# Fitting a nanobody to a CHAT domain-containing protein

This site asks a binder to handle several kinds of chemistry at once. A helix mixes hydrophobic and polar side chains, a strand offers backbone hydrogen bonds, and nearby loops carry charged groups. The target is a CHAT domain-containing protein from a Chloroflexota bacterium, and the sequence may represent only one domain of it.

Target sequence: MTGRFDDTLIIISGCQSLNTLDLAQAFVERGASAVVGWDDWVDLTHNDKATLYLLFALSVERLTIKEAVEETMAQIGPDPTYKSVLTYYPPERGNETLWTISP

Starting nanobody: QVQLVESGGGLVQAGGSLRLSCAASGRTIIDYVMAWFRQAPGKEREFVAAVVSGGDSLYADSVKGRFTISRDNAKNTVFLQMNSLKPEDTAVYYCAALPLIFDRSSGRGPFYWGQGTQVTVSS

All structures and outcomes here are computed rather than measured, so real binding may differ. Residues are numbered sequentially along each chain, without an antibody numbering scheme.

At the start, the binder's framework residues F37 and F47, V33 in CDR1, and V52 and L58 in CDR2 cover the target's helical surface from D48 to V60. CDR3 pairs its backbone with target D7, L9 and I11 and also reaches target L98 and W99. Each design is built on the best so far, called the incumbent, and compared with it.

## D56→F + L98→N

Problem: What happens when CDR2 trades an acid for an aromatic ring and CDR3 trades a leucine for an amide?

Solution: D56→F + L98→N is predicted to be advantageous and becomes the incumbent. Binder D56 only grazes target K49 and L52, whereas phenylalanine lies against target D48, K49, L52 and Y53. Binder N98 keeps the leucine's contact with target L55, and binder L100 gains packing with target I11 and T51. Broader coverage of the helix may explain the gain, but neither substitution is tested alone.

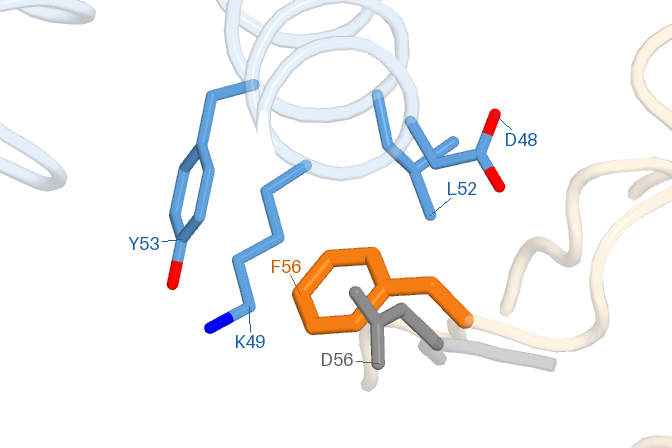
Binder D56→F is shown with the old side chain in gray, the new one in orange, and target D48, K49, L52 and Y53 in blue. In every panel, a dashed line is a polar contact in that particular model; some don't hold up in repeat predictions, and the text doesn't count them.

## N98→Q

Problem: Does the length of this CDR3 amide matter?

Solution: Computed binding goes up with N98→Q, which is carried forward. Both amides rest against target L55, but glutamine also hydrogen-bonds to target S59. Its extra methylene probably brings the hydroxyl within reach.

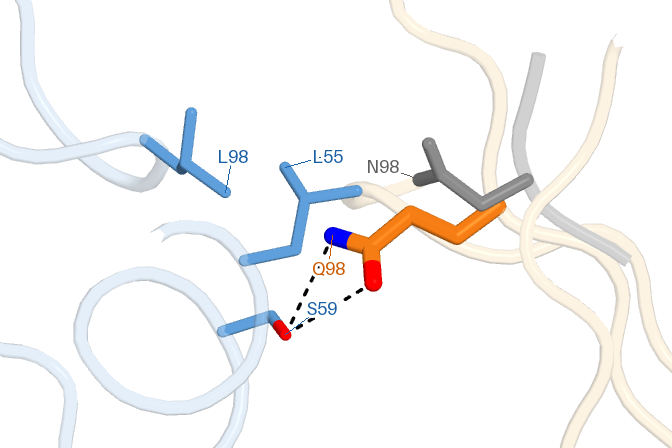
Binder N98→Q is shown with target L55, S59 and L98.

## R104→Y

Problem: How does tyrosine compare with arginine in CDR3?

Solution: R104→Y is inferior by the score and is dropped. Arginine forms salt bridges with target D7 and E96 and hydrogen-bonds to the backbone of target T97 and T100. Tyrosine loses these, although it keeps the backbone pairing with target D7 and adds packing with target T8 and L9. Removing a positive charge beside acidic loops is a likely cost.

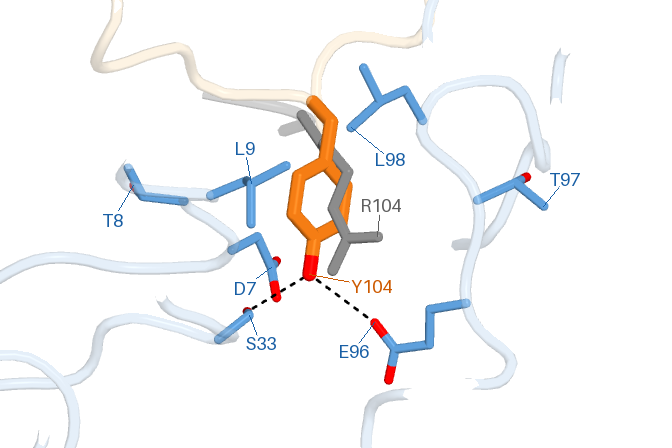
Binder R104→Y is shown with target D7, T8, L9, E96 and T97.

## R104→M

Problem: What does a flexible, uncharged chain do at the same position?

Solution: R104→M is predicted to be damaging, so arginine stays. Methionine keeps the backbone pairing with target D7 and contacts target T8, L9, L98 and I101, but the salt bridges disappear and the binder shifts on the target. Hydrophobic contact again seems a poor exchange for charge.

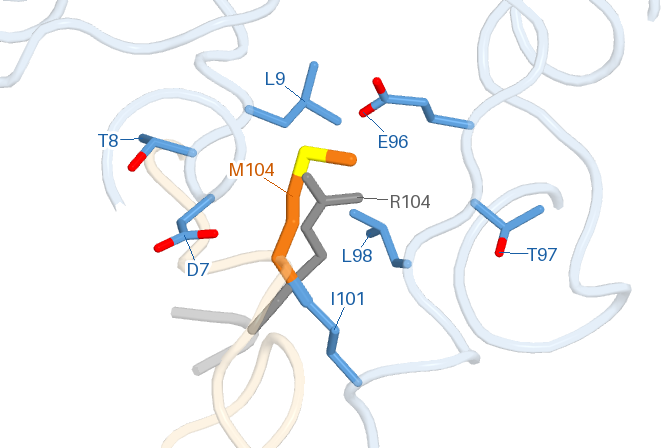
Binder R104→M is shown with target D7, L9, E96, L98 and I101.

## V52→S

Problem: What follows when a CDR2 valine facing the helix becomes smaller and polar?

Solution: V52→S is superior by the score and joins the incumbent. Valine simply rests against target D48 and L52, while serine hydrogen-bonds to that aspartate and still touches the leucine. The backbones of binder S53 and G54 now bond to target D48 too. Binder V33 gains contact with target L52, as binder F56 leaves target L52 and Y53. The carboxylate probably prefers hydrogen-bond donors to a hydrocarbon neighbor.

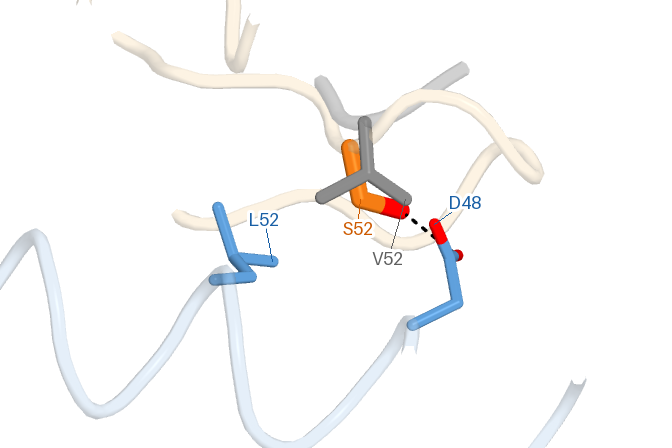
Binder V52→S is shown with target D48 and L52.

## I101→S

Problem: How does serine fare in place of a CDR3 isoleucine beside the target strand?

Solution: I101→S is predicted to be tolerated, leaving the incumbent unchanged. Isoleucine packs against target I10, whereas serine only brushes target T8, L9 and I10. Binder L100 also loses its packing with target I11. This stretch may depend more on backbone pairing than on these side chains.

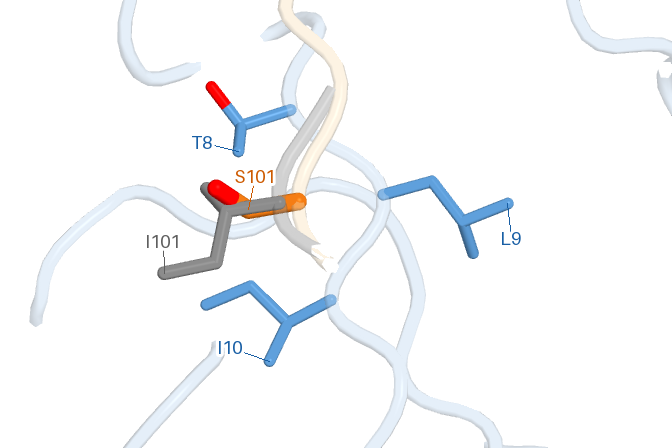
Binder I101→S is shown with target T8, L9 and I10.

## S52→G

Problem: What if binder position 52 has no side chain?

Solution: Computed binding goes down with S52→G, and serine is retained. Glycine loses the hydrogen bond to target D48 and scarcely reaches target L52. The backbones of binder G55 and F56 gain bonds to target D48, but that phenylalanine exchanges packing with target T45 and D48 for target L52. Since serine outperforms both valine and glycine, its hydroxyl probably matters more than smallness alone.

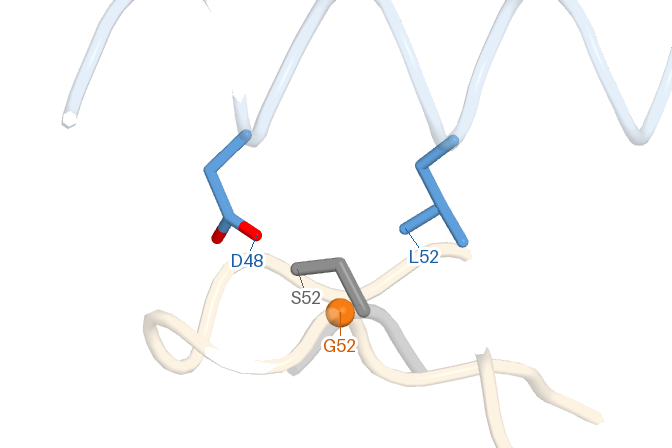
Binder S52→G is shown with target D48 and L52.

## P99→N + D103→E

Problem: What comes of changing two CDR3 residues that make little contact with the target?

Solution: P99→N + D103→E is predicted to be damaging and is set aside. Binder P99 skims target L55, while asparagine finds no lasting partner. Either acid at binder position 103 only grazes target D7 and T8. Elsewhere, packing with target T51 and L55 grows, but binder Q98 loses its bond to target S59. Proline may hold the loop in a useful shape, though the two effects cannot be separated.

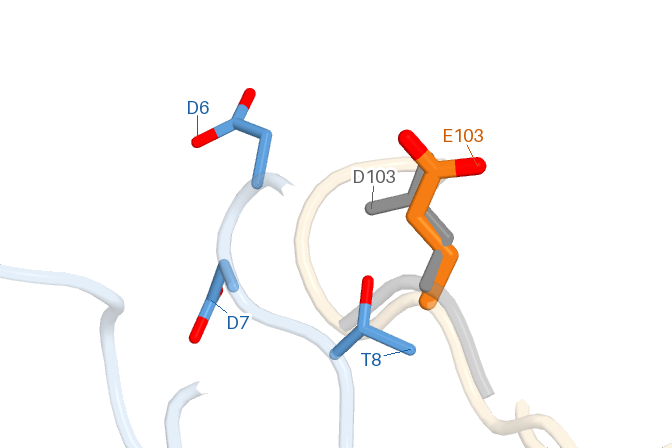
Binder D103→E is shown with target D6, D7 and T8.

## S105→R

Problem: What does another CDR3 arginine do near the target's aspartates?

Solution: S105→R leaves computed binding about level and is not adopted. Serine hardly reaches target D6 and D7, whereas arginine forms a salt bridge with the first and lies against the second. The cost of ordering and desolvating a long charged chain may offset the attraction.

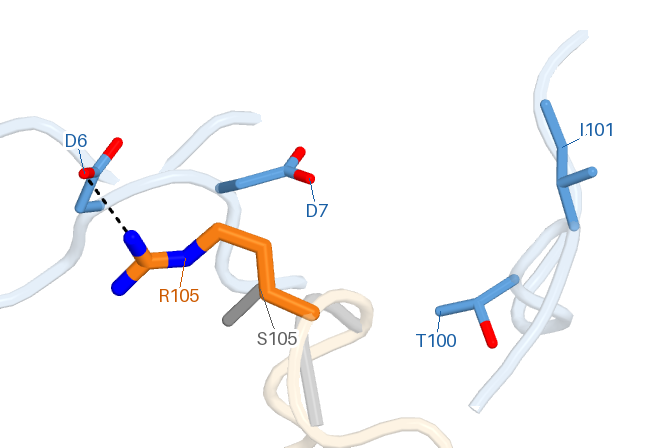
Binder S105→R is shown with target D6, D7, T100 and I101.

## P110→H

Problem: How does histidine compare with proline late in CDR3?

Solution: P110→H is inferior by the score, so proline remains. Both residues sit against target L98 and W99. Histidine gives up contact with target S59 and adds a hydrogen bond to the backbone of target L98. Meanwhile, binder R104 loses its backbone pairing with target D7 and its salt bridge with target E96, though it also moves away from the like charge of target R93. Proline's rigid ring may help organize the loop.

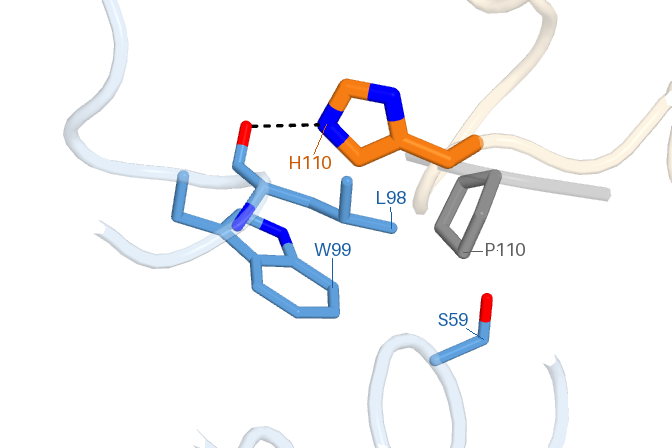
Binder P110→H is shown with target S59, L98 and W99.

## Q98→H

Problem: What happens when an imidazole replaces the amide at binder position 98?

Solution: Q98→H is predicted to be tolerated, and the incumbent keeps glutamine. Histidine preserves both the packing with target L55 and the hydrogen bond to target S59, although binder P110 loses contact with that serine. The shared advantage appears to be a polar group with enough reach.

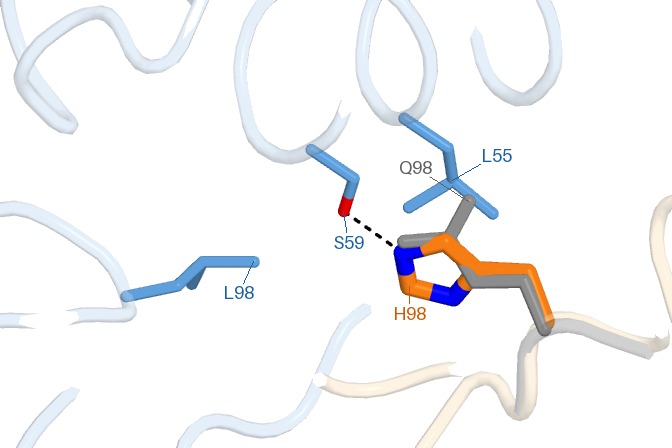
Binder Q98→H is shown with target L55, S59 and L98.

## G54→S

Problem: What does adding a hydroxyl at this CDR2 position change?

Solution: G54→S is about equal by the score, so glycine stays. Serine retains the backbone bond to target D48 and adds a side-chain bond, while binder F56 loses its packing with that aspartate. Another donor may offer little to a carboxylate that is already well supplied.

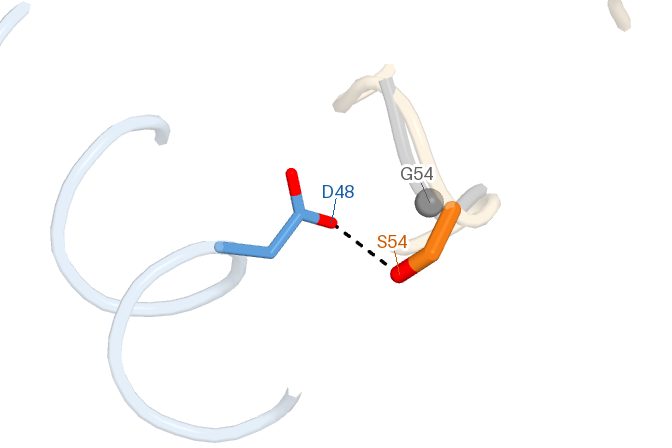
Binder G54→S is shown with target D48.

## D103→Y + S105→T

Problem: How does the design respond when both neighbors of binder R104 change?

Solution: Computed binding holds roughly steady with D103→Y + S105→T, and neither is kept. Tyrosine settles against target T8, which aspartate only brushes, while threonine loses serine's faint contact with target D6 and D7. Binder R104 gains a bond to the backbone of target I101 but moves away from target E96 and R93. These changes may balance out, and the salt bridge to target E96 appears dispensable here.

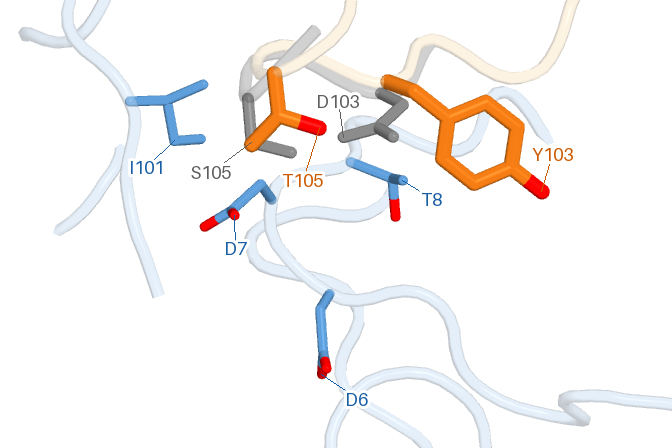
Binder D103→Y + S105→T is shown with target D6, D7, T8 and I101.

## S52→H + L100→E

Problem: What results from a ring in CDR2 combined with an acid in CDR3?

Solution: S52→H + L100→E is predicted to be severely damaging and is discarded. In the incumbent, binder S52 bonds to target D48, and binder L100 pairs with and leans on target I11. The altered binder cannot be placed reliably, so its contacts offer no explanation. Histidine may crowd the helix, or glutamate may bring charge into hydrophobic surroundings, but neither is isolated.

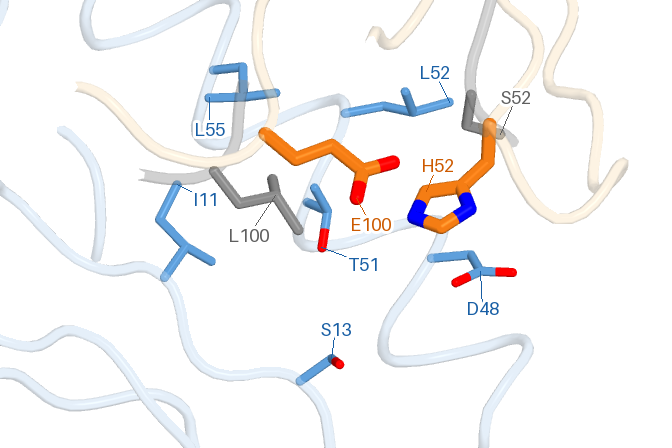
Binder S52→H + L100→E is shown with target I11, S13, D48, T51, L52 and L55.

## L58→M + P99→M

Problem: What do methionines do in place of a CDR2 leucine and a CDR3 proline?

Solution: Computed binding goes down sharply with L58→M + P99→M, and the incumbent stands. Binder M58 covers target L52, Y53 and F56 just as leucine does, while binder M99 loses proline's light contact with target L55. Binder P110 gains contact there, but packing is lost at target D48 and I11, and binder Q98 no longer bonds to target S59. Both designs that replace binder P99 lose this bond, which suggests a structural role for proline without proving it.

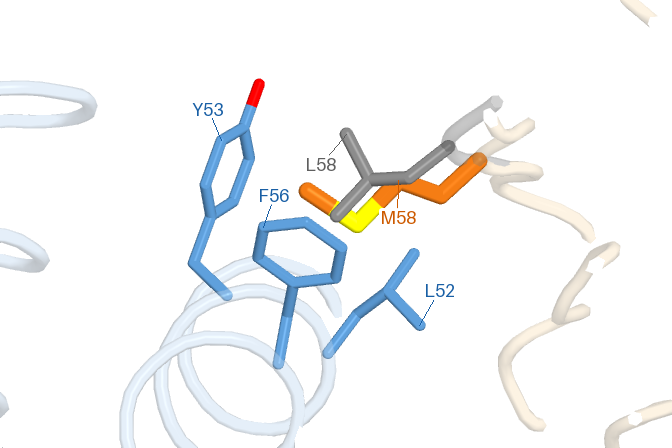
Binder L58→M is shown with target L52, Y53 and F56.

## S53→Y

Problem: How does a large aromatic residue fare at position 53 of CDR2?

Solution: S53→Y is predicted to be tolerated but is not carried forward. Either residue bonds to target D48 through its backbone, which probably explains why the side chain matters little. Binder L100 loses its packing with target I11 at no evident cost.

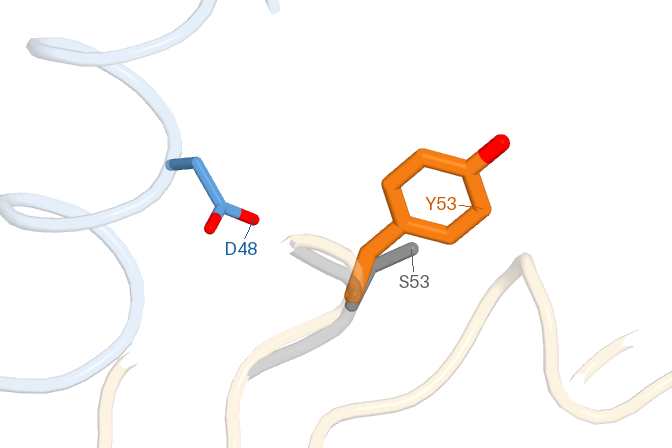
Binder S53→Y is shown with target D48.

## L100→I

Problem: Does side-chain branching matter where CDR3 meets the target strand?

Solution: L100→I is comparable by the score, and leucine remains. Isoleucine loses the packing against target I11 but preserves the backbone hydrogen bond to it. Again, the backbone pairing seems the more important feature.

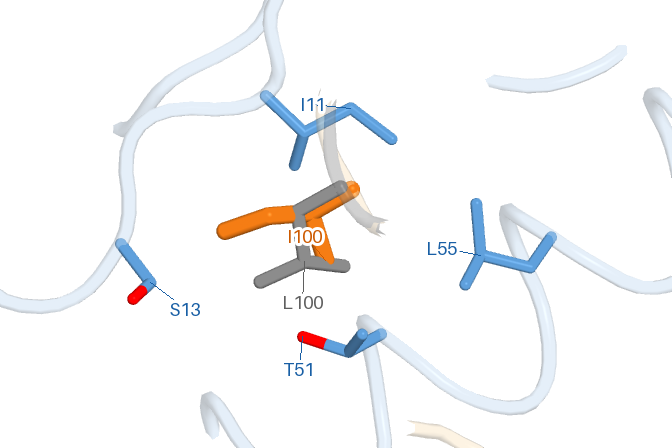
Binder L100→I is shown with target I11, S13, T51 and L55.

## R104→K + S105→T

Problem: What happens with lysine at binder position 104 and threonine beside it?

Solution: R104→K + S105→T leaves computed binding about the same, and the incumbent is kept. Lysine bonds to the backbone of target I101 but loses arginine's contacts, including the salt bridges to target D7 and E96. Threonine, like serine, only skims target D7. The contacts do not explain this tolerance. Because lysine is charged, unlike tyrosine and methionine, general electrostatic attraction may matter more than any particular salt bridge.

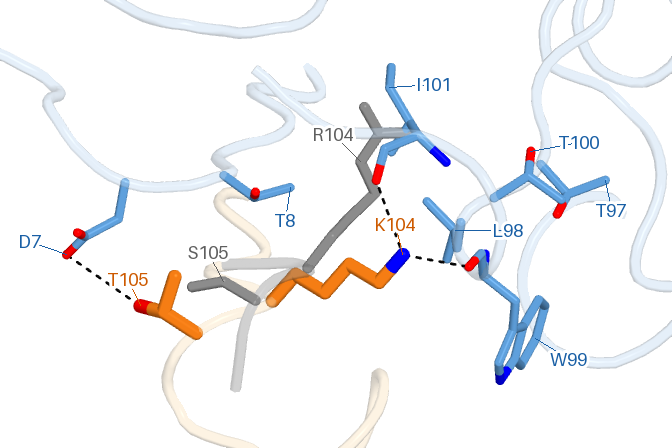
Binder R104→K + S105→T is shown with target D7, T8, T97, L98 and I101.

## The final design

The best design carries V52→S + D56→F + L98→Q. It is far superior to the start by the score, and its interface is predicted with confidence.

Final sequence: QVQLVESGGGLVQAGGSLRLSCAASGRTIIDYVMAWFRQAPGKEREFVAAVSSGGFSLYADSVKGRFTISRDNAKNTVFLQMNSLKPEDTAVYYCAAQPLIFDRSSGRGPFYWGQGTQVTVSS

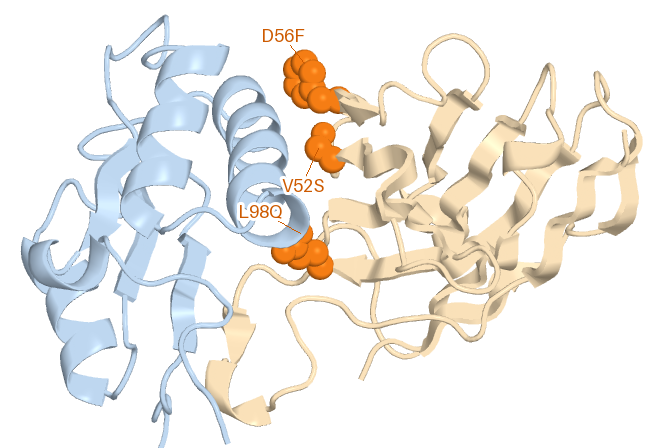
The final complex is shown with the target in pale blue, the binder in pale orange, and the side chains that differ from the start as orange spheres.

## What this target wants from a binder

Along the helix, the predictions favor hydrophobic coverage combined with well-placed polar groups. Serine at binder position 52 bonds to target D48, supported by the neighboring CDR2 backbone. Glutamine or histidine at binder position 98 spans target L55 and S59. Phenylalanine at binder position 56 adds packing, although its benefit is seen only in a pair. Binder V33, F37, F47 and L58 supply further hydrophobic contact, but their individual contributions are untested.

In CDR3, the predictions favor a positive charge at position 104, proline at 110 and probably proline at 99, with binder L100 and F102 paired to the target strand. Binder positions 53, 54, 100, 101, 103 and 105 accept certain substitutions without a predicted gain, even when new contacts appear.

The predictions argue against uncharged replacements at binder position 104, glycine or valine at 52, and histidine at 110. The largest computed losses come from S52→H + L100→E and L58→M + P99→M, making these the combinations most worth avoiding.